User: The target is an FeS cluster biogenesis domain-containing protein from Bacillales.

Target sequence: MSITLAIEPAFSIAYQRYAGFVPGDTLRLYVRTSGPGTGGMFYAIEKDEALTDDAVFEVEGLRFVIRPTDFWYFDGGQLSYNPLYGEYGFHFTNPRLDGN

Starting minibinder: SLTAELAEEQHRNMAEFLRENDYGLSAEEKEAVAAAYGAAILAGEFSSSYFRWAGASVDLEILNEILRDFFRRERKKNPERFRRRLEIV

Backbone model:
Amino acid sequence: MSITLAIEPAFSIAYQRYAGFVPGDTLRLYVRTSGPGTGGMFYAIEKDEALTDDAVFEVEGLRFVIRPTDFWYFDGGQLSYNPLYGEYGFHFTNPRLDGN
Amino acid sequence: SLTAELAEEQHRNMAEFLRENDYGLSAEEKEAVAAAYGAAILAGEFSSSYFRWAGASVDLEILNEILRDFFRRERKKNPERFRRRLEIV
């Protein structure tokens, strides 16, 4: 099972700069909630290993993996970075979650 | 019928799956999602992309569509529930 996700090269490069990840690292993208049944949802990233059913994206030396249980959030999305904002330049959009 | 039996089994599997995989849903919302999932199976929706979990299977393509539809509507009603900030953990 695969998903459509755009990970900009600048996103990966900025993550290497600001979070200290290096080429060869595998990073899991996943969804966090702020509490049960309510509150904000956002994604997070941490070092992990790829599993058999993961979606895998290799971008600028980093390997991003997403578990099938998180596909609903990432499928159709775009991860980007705007260098004008330094550490605050990371951005995610997904028309499938934002659309009417 | 076999379809009705499958739908009932899948409804139970999804209810159990949602107890272990929270998705940020309330208990009532989890029940509604599991019911919608079972109804989709009963209507003949299925895929070849079953996800095995704890000795059972669920159709994540159906679940993902239900979740996207639910959260798309919820985002319109309560935008604060969805934040797209990247977080380093």

Advisor: All structures and effects here come from comparing computed models of the complex, not from measurements.

User: What does R84S do to the binder in the first trial?

Advisor: R84, in a loop, lies against target F92 and T93 and forms a salt bridge with D98. Serine is predicted to weaken binding greatly. The variant has no reliable placement, perhaps because serine is too short to reach those partners. The starting design remains the current lead.

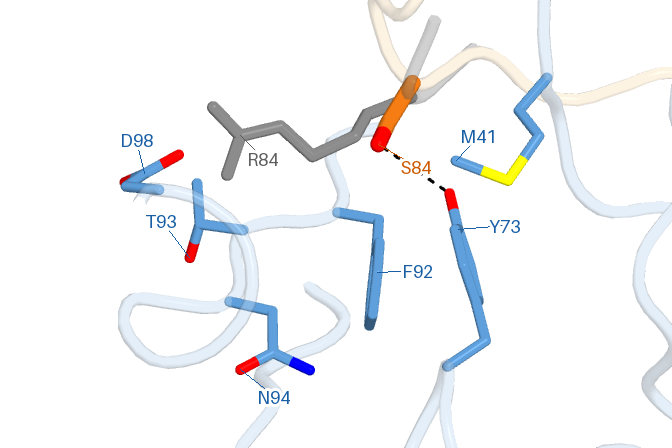
R84S near target F92, T93 and D98, with the old side chain gray, the new one orange and target residues blue. Only one of the repeated predictions is pictured each time, with dashes for its possible hydrogen bonds; the description keeps to bonds found in a majority of the models.

User: What about G24V/L60Y?

Advisor: Loop residue G24 grazes target T33 and G37, while L60 in helix 4 rests on target P68. Predicted binding is about the same, so the pair is dropped. V24 meets target V31 and M41, and Y60 meets target M1 and F71, but binder Y23 loses its contacts, which may cancel any gain.

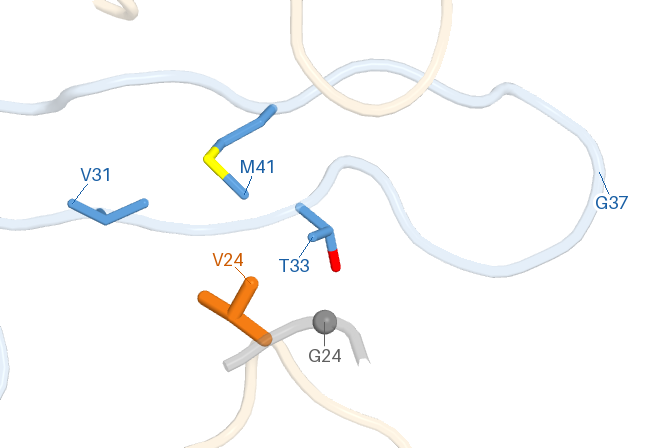
G24V with target V31, T33, G37 and M41.

User: And Y23F?

Advisor: This loop tyrosine hydrogen-bonds to the backbone of target T69 and leans on W72. The substitution is predicted to weaken binding sharply, leaving no trustworthy pose. Phenylalanine lacks only the hydroxyl, suggesting that the hydrogen bond anchors the starting design.

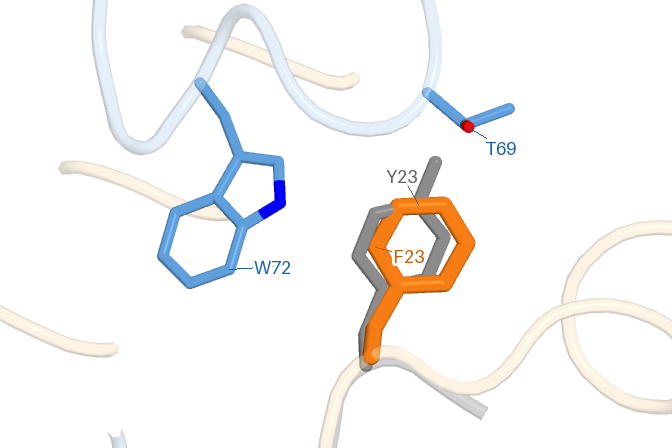
Y23F beside target T69 and W72.

User: How does F51L/N64G fare?

Advisor: F51 in helix 3 touches target P68 and T69, and N64 in helix 4 touches target W72. The pair is predicted to strengthen binding greatly and becomes the current lead. L51 has no stable contact and G64 only brushes W72, but the binder shifts: its I41 and G44 engage target T33, while its F17 and Y23 let go. Smaller side chains may permit this seating, though neither substitution can be credited alone.

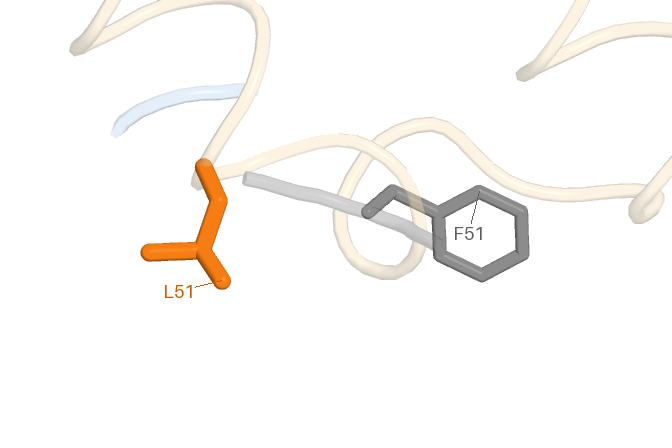
F51L, with the old binder laid onto the new pose.

User: What happens with L86P?

Advisor: L86, in the binder's strand, nestles against target Y43, A44, I45 and F90. Proline is predicted to weaken binding severely. Of those partners it keeps only Y43, and the binder shifts away from target T33. Proline probably both distorts the strand and underfills this hydrophobic patch.

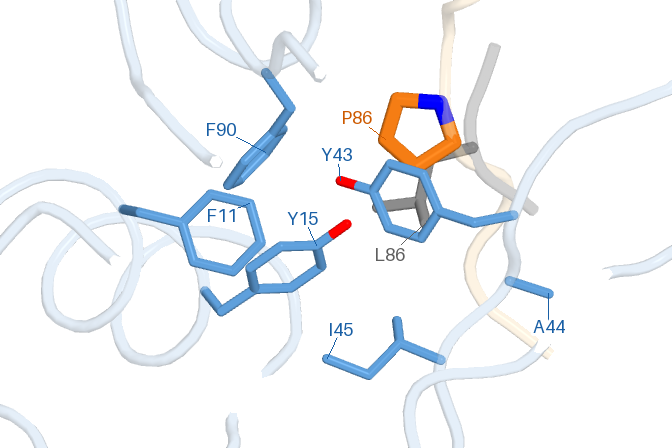
L86P among target Y43, A44, I45 and F90.

User: And Y37E/A40G/G44Y?

Advisor: In helix 2, Y37 contacts target M41 and the A40 backbone hydrogen-bonds to target T33, as does loop residue G44. Together the substitutions are predicted to weaken binding. E37 disengages, G40 skims T33, and Y44 lies along target S34, G35 and P36. That packing apparently cannot replace the lost hydrogen bonds and aromatic contact.

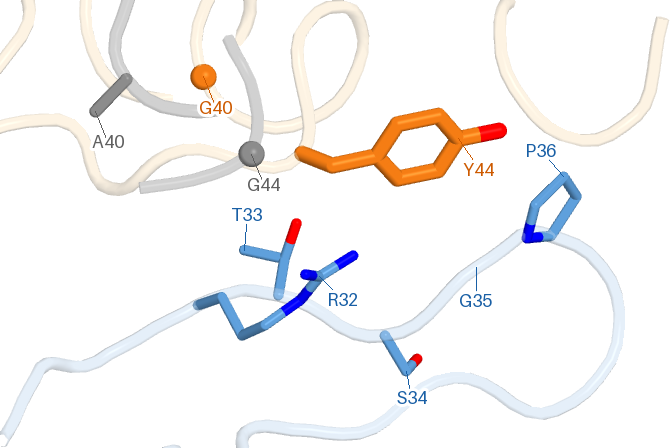
G44Y and A40G near target T33, S34, G35 and P36.

User: What does L67A/F71D do?

Advisor: Both helix 4 residues touch target W72, and binder F71 also meets target M41, Y73 and L97. Much weaker binding is predicted. A67 still reaches W72, but D71 hardly engages the patch. A short, charged side chain likely suits this nonpolar surface poorly, although L67A may contribute.

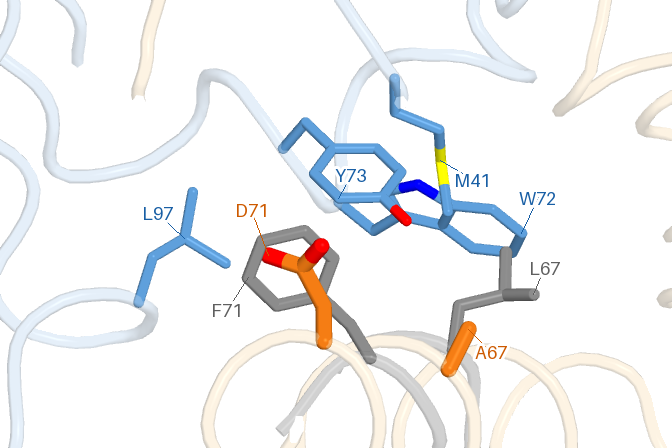
F71D and L67A facing target M41, W72, Y73 and L97.

User: How about Y50L?

Advisor: Y50 in helix 3 sits against target P68 and T69. Leucine leaves predicted binding essentially unchanged and is not kept. L50 makes no lasting contact, and binder F46 and S47 also lose contacts, so these interactions seem dispensable.

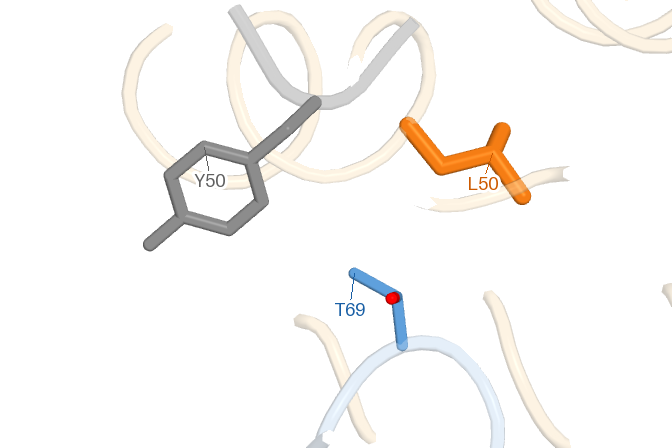
Y50L near target T69, with the old binder laid onto the new pose.

User: And F71Y?

Advisor: Binder F71 occupies the patch of target M41, W72, Y73 and L97. Tyrosine is predicted to strengthen binding and joins the current lead. Y71 retains M41, W72 and L97. The pose moves off target T33, binder Y23 regains target T69 and W72, and binder R84 bonds to the backbone of target N94. The ring presumably preserves packing, but no direct contact explains the hydroxyl's benefit.

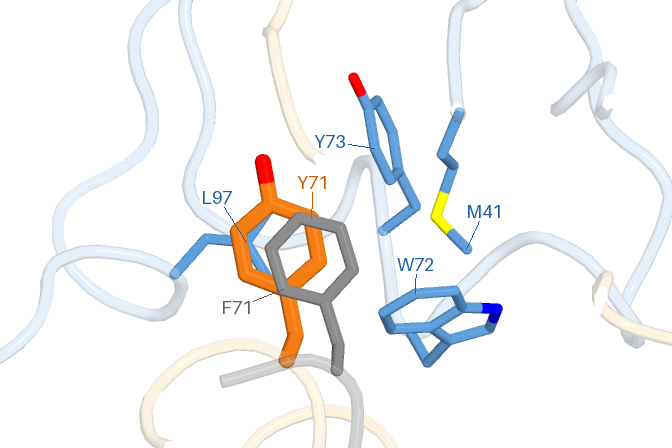
F71Y against target M41, W72, Y73 and L97.

User: What comes of E65D?

Advisor: E65 in helix 4 only grazes target R96. No real change in binding is predicted, and the current lead stands. D65 grazes the same residue with the same charge, so length probably matters little here.

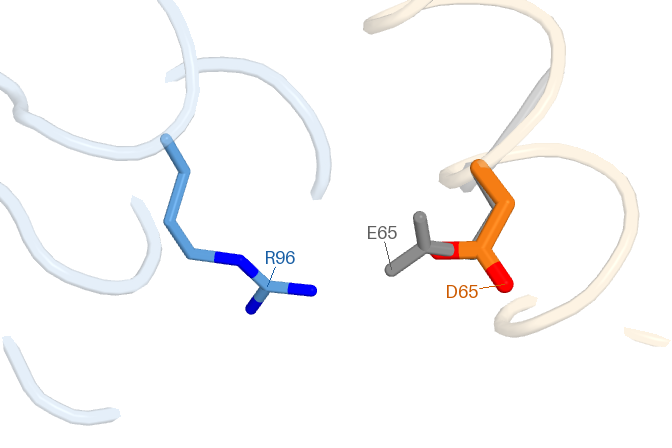
E65D beside target R96.

User: What about L60S/R85V?

Advisor: L60 touches target M1 and P68. Loop residue R85 lies on target F42 and E87 and pairs its backbone with Y43. The substitutions are predicted to weaken binding drastically, and no dependable pose emerges. Both shorten side chains and may remove packing, but their effects cannot be separated.

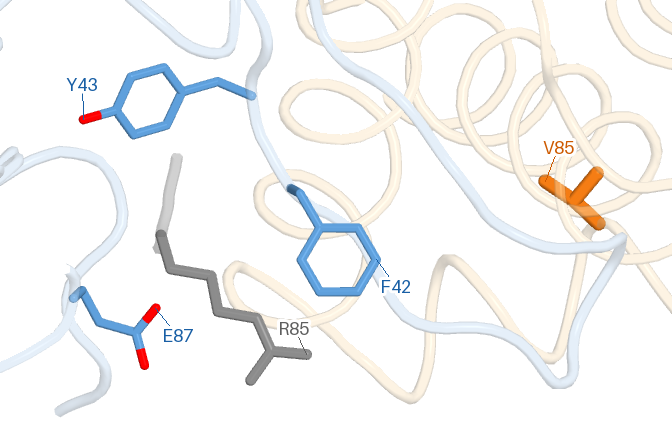
R85V near target F42, Y43 and E87, with the variant laid onto the earlier pose.

User: And L25S/R68Y/R84S?

Advisor: Loop residue L25 has no stable contact. R68 in helix 4 bonds to the backbone of target W72 and touches L97 and the like-charged R96. Binder R84 engages target Y73, F92, N94, L97 and D98. This trial is predicted to weaken binding greatly. In a shifted pose, S25 stays free and Y68 retains the same neighbours, but S84 keeps only F92. R84S is the likeliest cause, given its earlier effect alone.

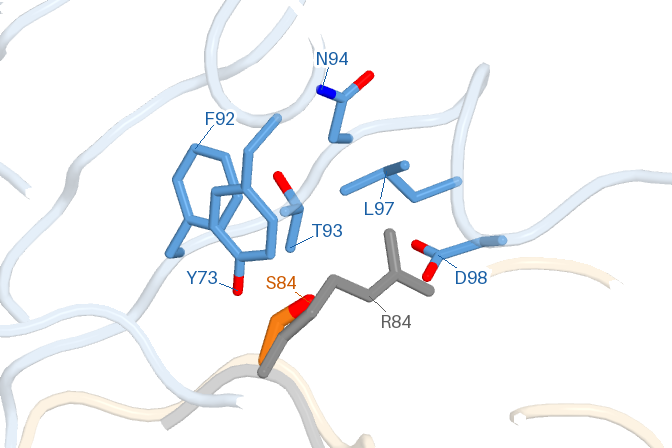
R84S with target Y73, F92, N94, L97 and D98.

User: How does R75P fare?

Advisor: R75 in helix 4 forms a salt bridge with target D98. Weaker binding is predicted with proline. P75 has no steady partner, and the pose shifts. The lost charge pair and proline's strain on a helix are both plausible causes.

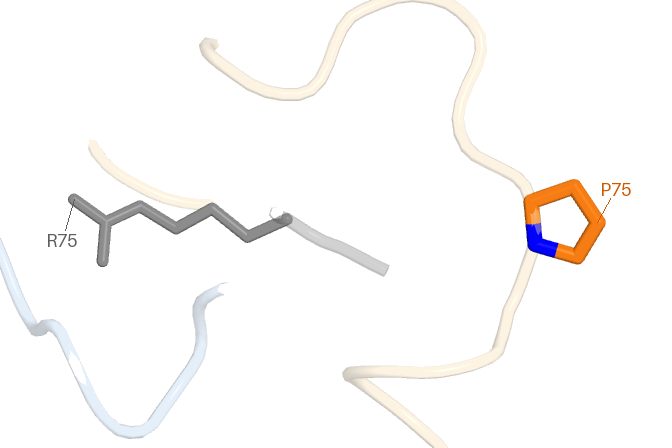
R75P, with the old binder laid onto the new pose.

User: What does Y71M do?

Advisor: Y71 rests on target M41, W72 and L97. Methionine is predicted to weaken binding. It holds W72 and L97 but loses M41 as the binder moves, suggesting that a flexible chain covers this patch less well than the tyrosine ring.

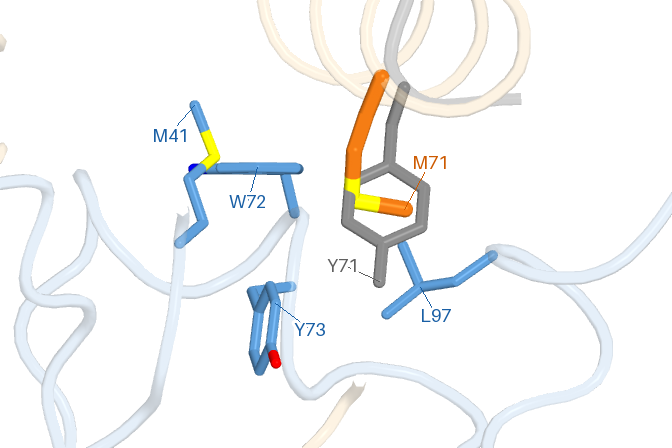
Y71M facing target M41, W72, Y73 and L97.

User: And F46N/R84H/L86I?

Advisor: Loop residue F46 has no stable contact, R84 engages target Y73, F92, N94, L97 and D98, and L86 touches target Y15, Y43, A44, I45 and F90. The combination is predicted to strengthen binding and becomes the current lead. N46 meets target Y30, H84 hydrogen-bonds to Y73 and D98 while touching F92 and L97, and I86 keeps Y43, I45 and F90. The binder shifts, releasing its Y23 and returning its I41 to target T33. Histidine may supply packing and polar bonds that serine cannot, though no single substitution is isolated.

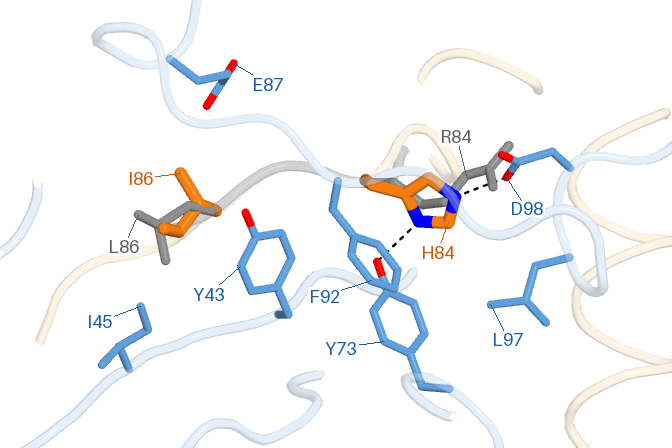
R84H and L86I with target Y43, I45, Y73, F92 and D98.

User: What happens with R72K/R75P?

Advisor: R72 in helix 4 bonds to the backbone of target R96 and touches L97, while R75 pairs with target D98. Binding is predicted to weaken markedly, with no reliable placement. R75P alone did less harm, so lysine may add to the damage, although the surrounding design differed then.

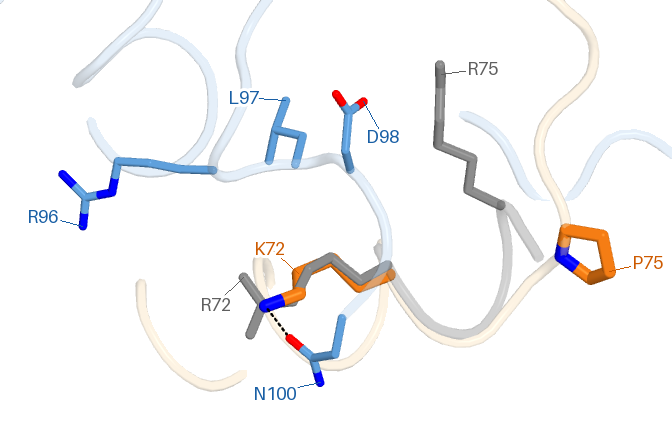
R72K and R75P near target R96, L97 and D98.

User: How about E8A?

Advisor: E8 in helix 1 has no consistent target contact. Predicted binding holds level, and the current lead is retained. A8 is likewise unengaged, which probably explains the tolerance despite some rearranged contacts elsewhere.

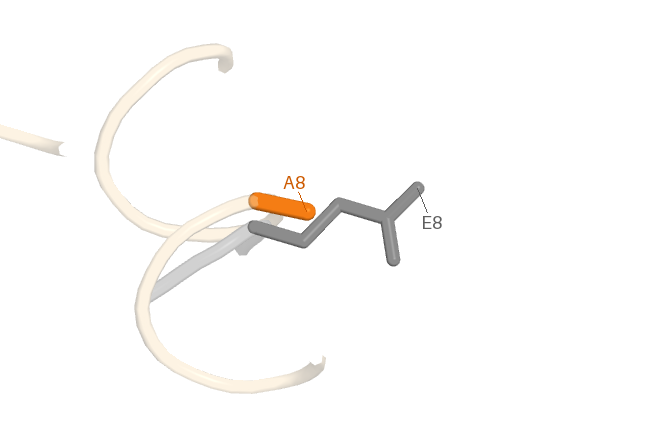
E8A, with no target residue close enough to draw.

User: And R81Y?

Advisor: Loop residue R81 lies against target G39 and pairs its backbone with M41. Tyrosine is predicted to weaken binding greatly. Y81 touches target T38 instead and loses the backbone bond, perhaps because the bulky ring displaces the loop.

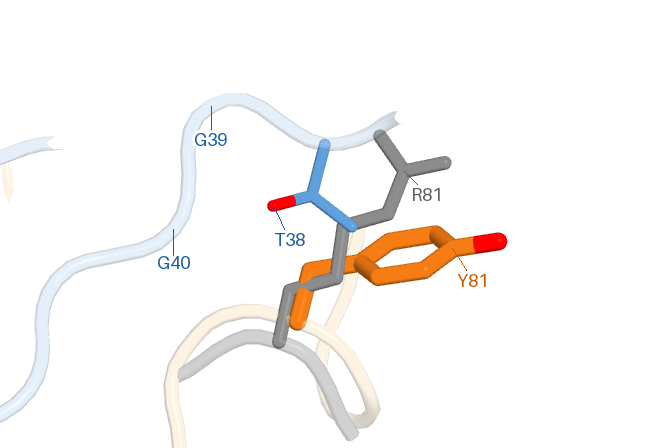
R81Y beside target T38, G39 and G40.

User: Which design ranks best overall?

Advisor: The one carrying F46N/F51L/N64G/F71Y/R84H/L86I, which is predicted to bind far more strongly than the start, with a confidently modelled interface.

Its sequence: SLTAELAEEQHRNMAEFLRENDYGLSAEEKEAVAAAYGAAILAGENSSSYLRWAGASVDLEILGEILRDFYRRERKKNPERFRHRIEIV

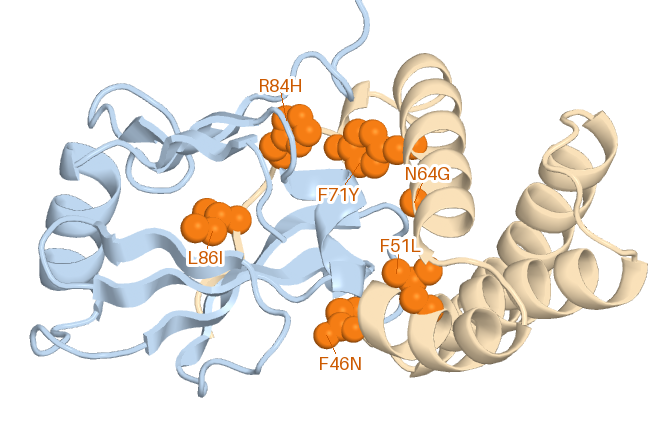
The final complex, with the target pale blue, the binder pale orange and side chains that differ from the start as orange spheres.

User: What does this target want from a binder?

Advisor: The predictions favor an aromatic residue at binder position 71, preferably tyrosine, against target M41, W72 and L97, with arginines at 72 and 75 reaching the target's R96 backbone and D98. Position 84 appears to need a side chain that both packs and bonds to D98, such as histidine or arginine. Binder R81, R85 and E87 pair their backbones with target M41, Y43 and I45, while leucine or isoleucine at 86 covers the adjacent hydrophobic patch. Smaller residues at 51 and 64 are favored as a pair.

The predictions disfavor proline at 75 or 86, serine at 84, tyrosine at 81, losing the ring at 71 and, in the starting pose, removing the hydroxyl of binder Y23.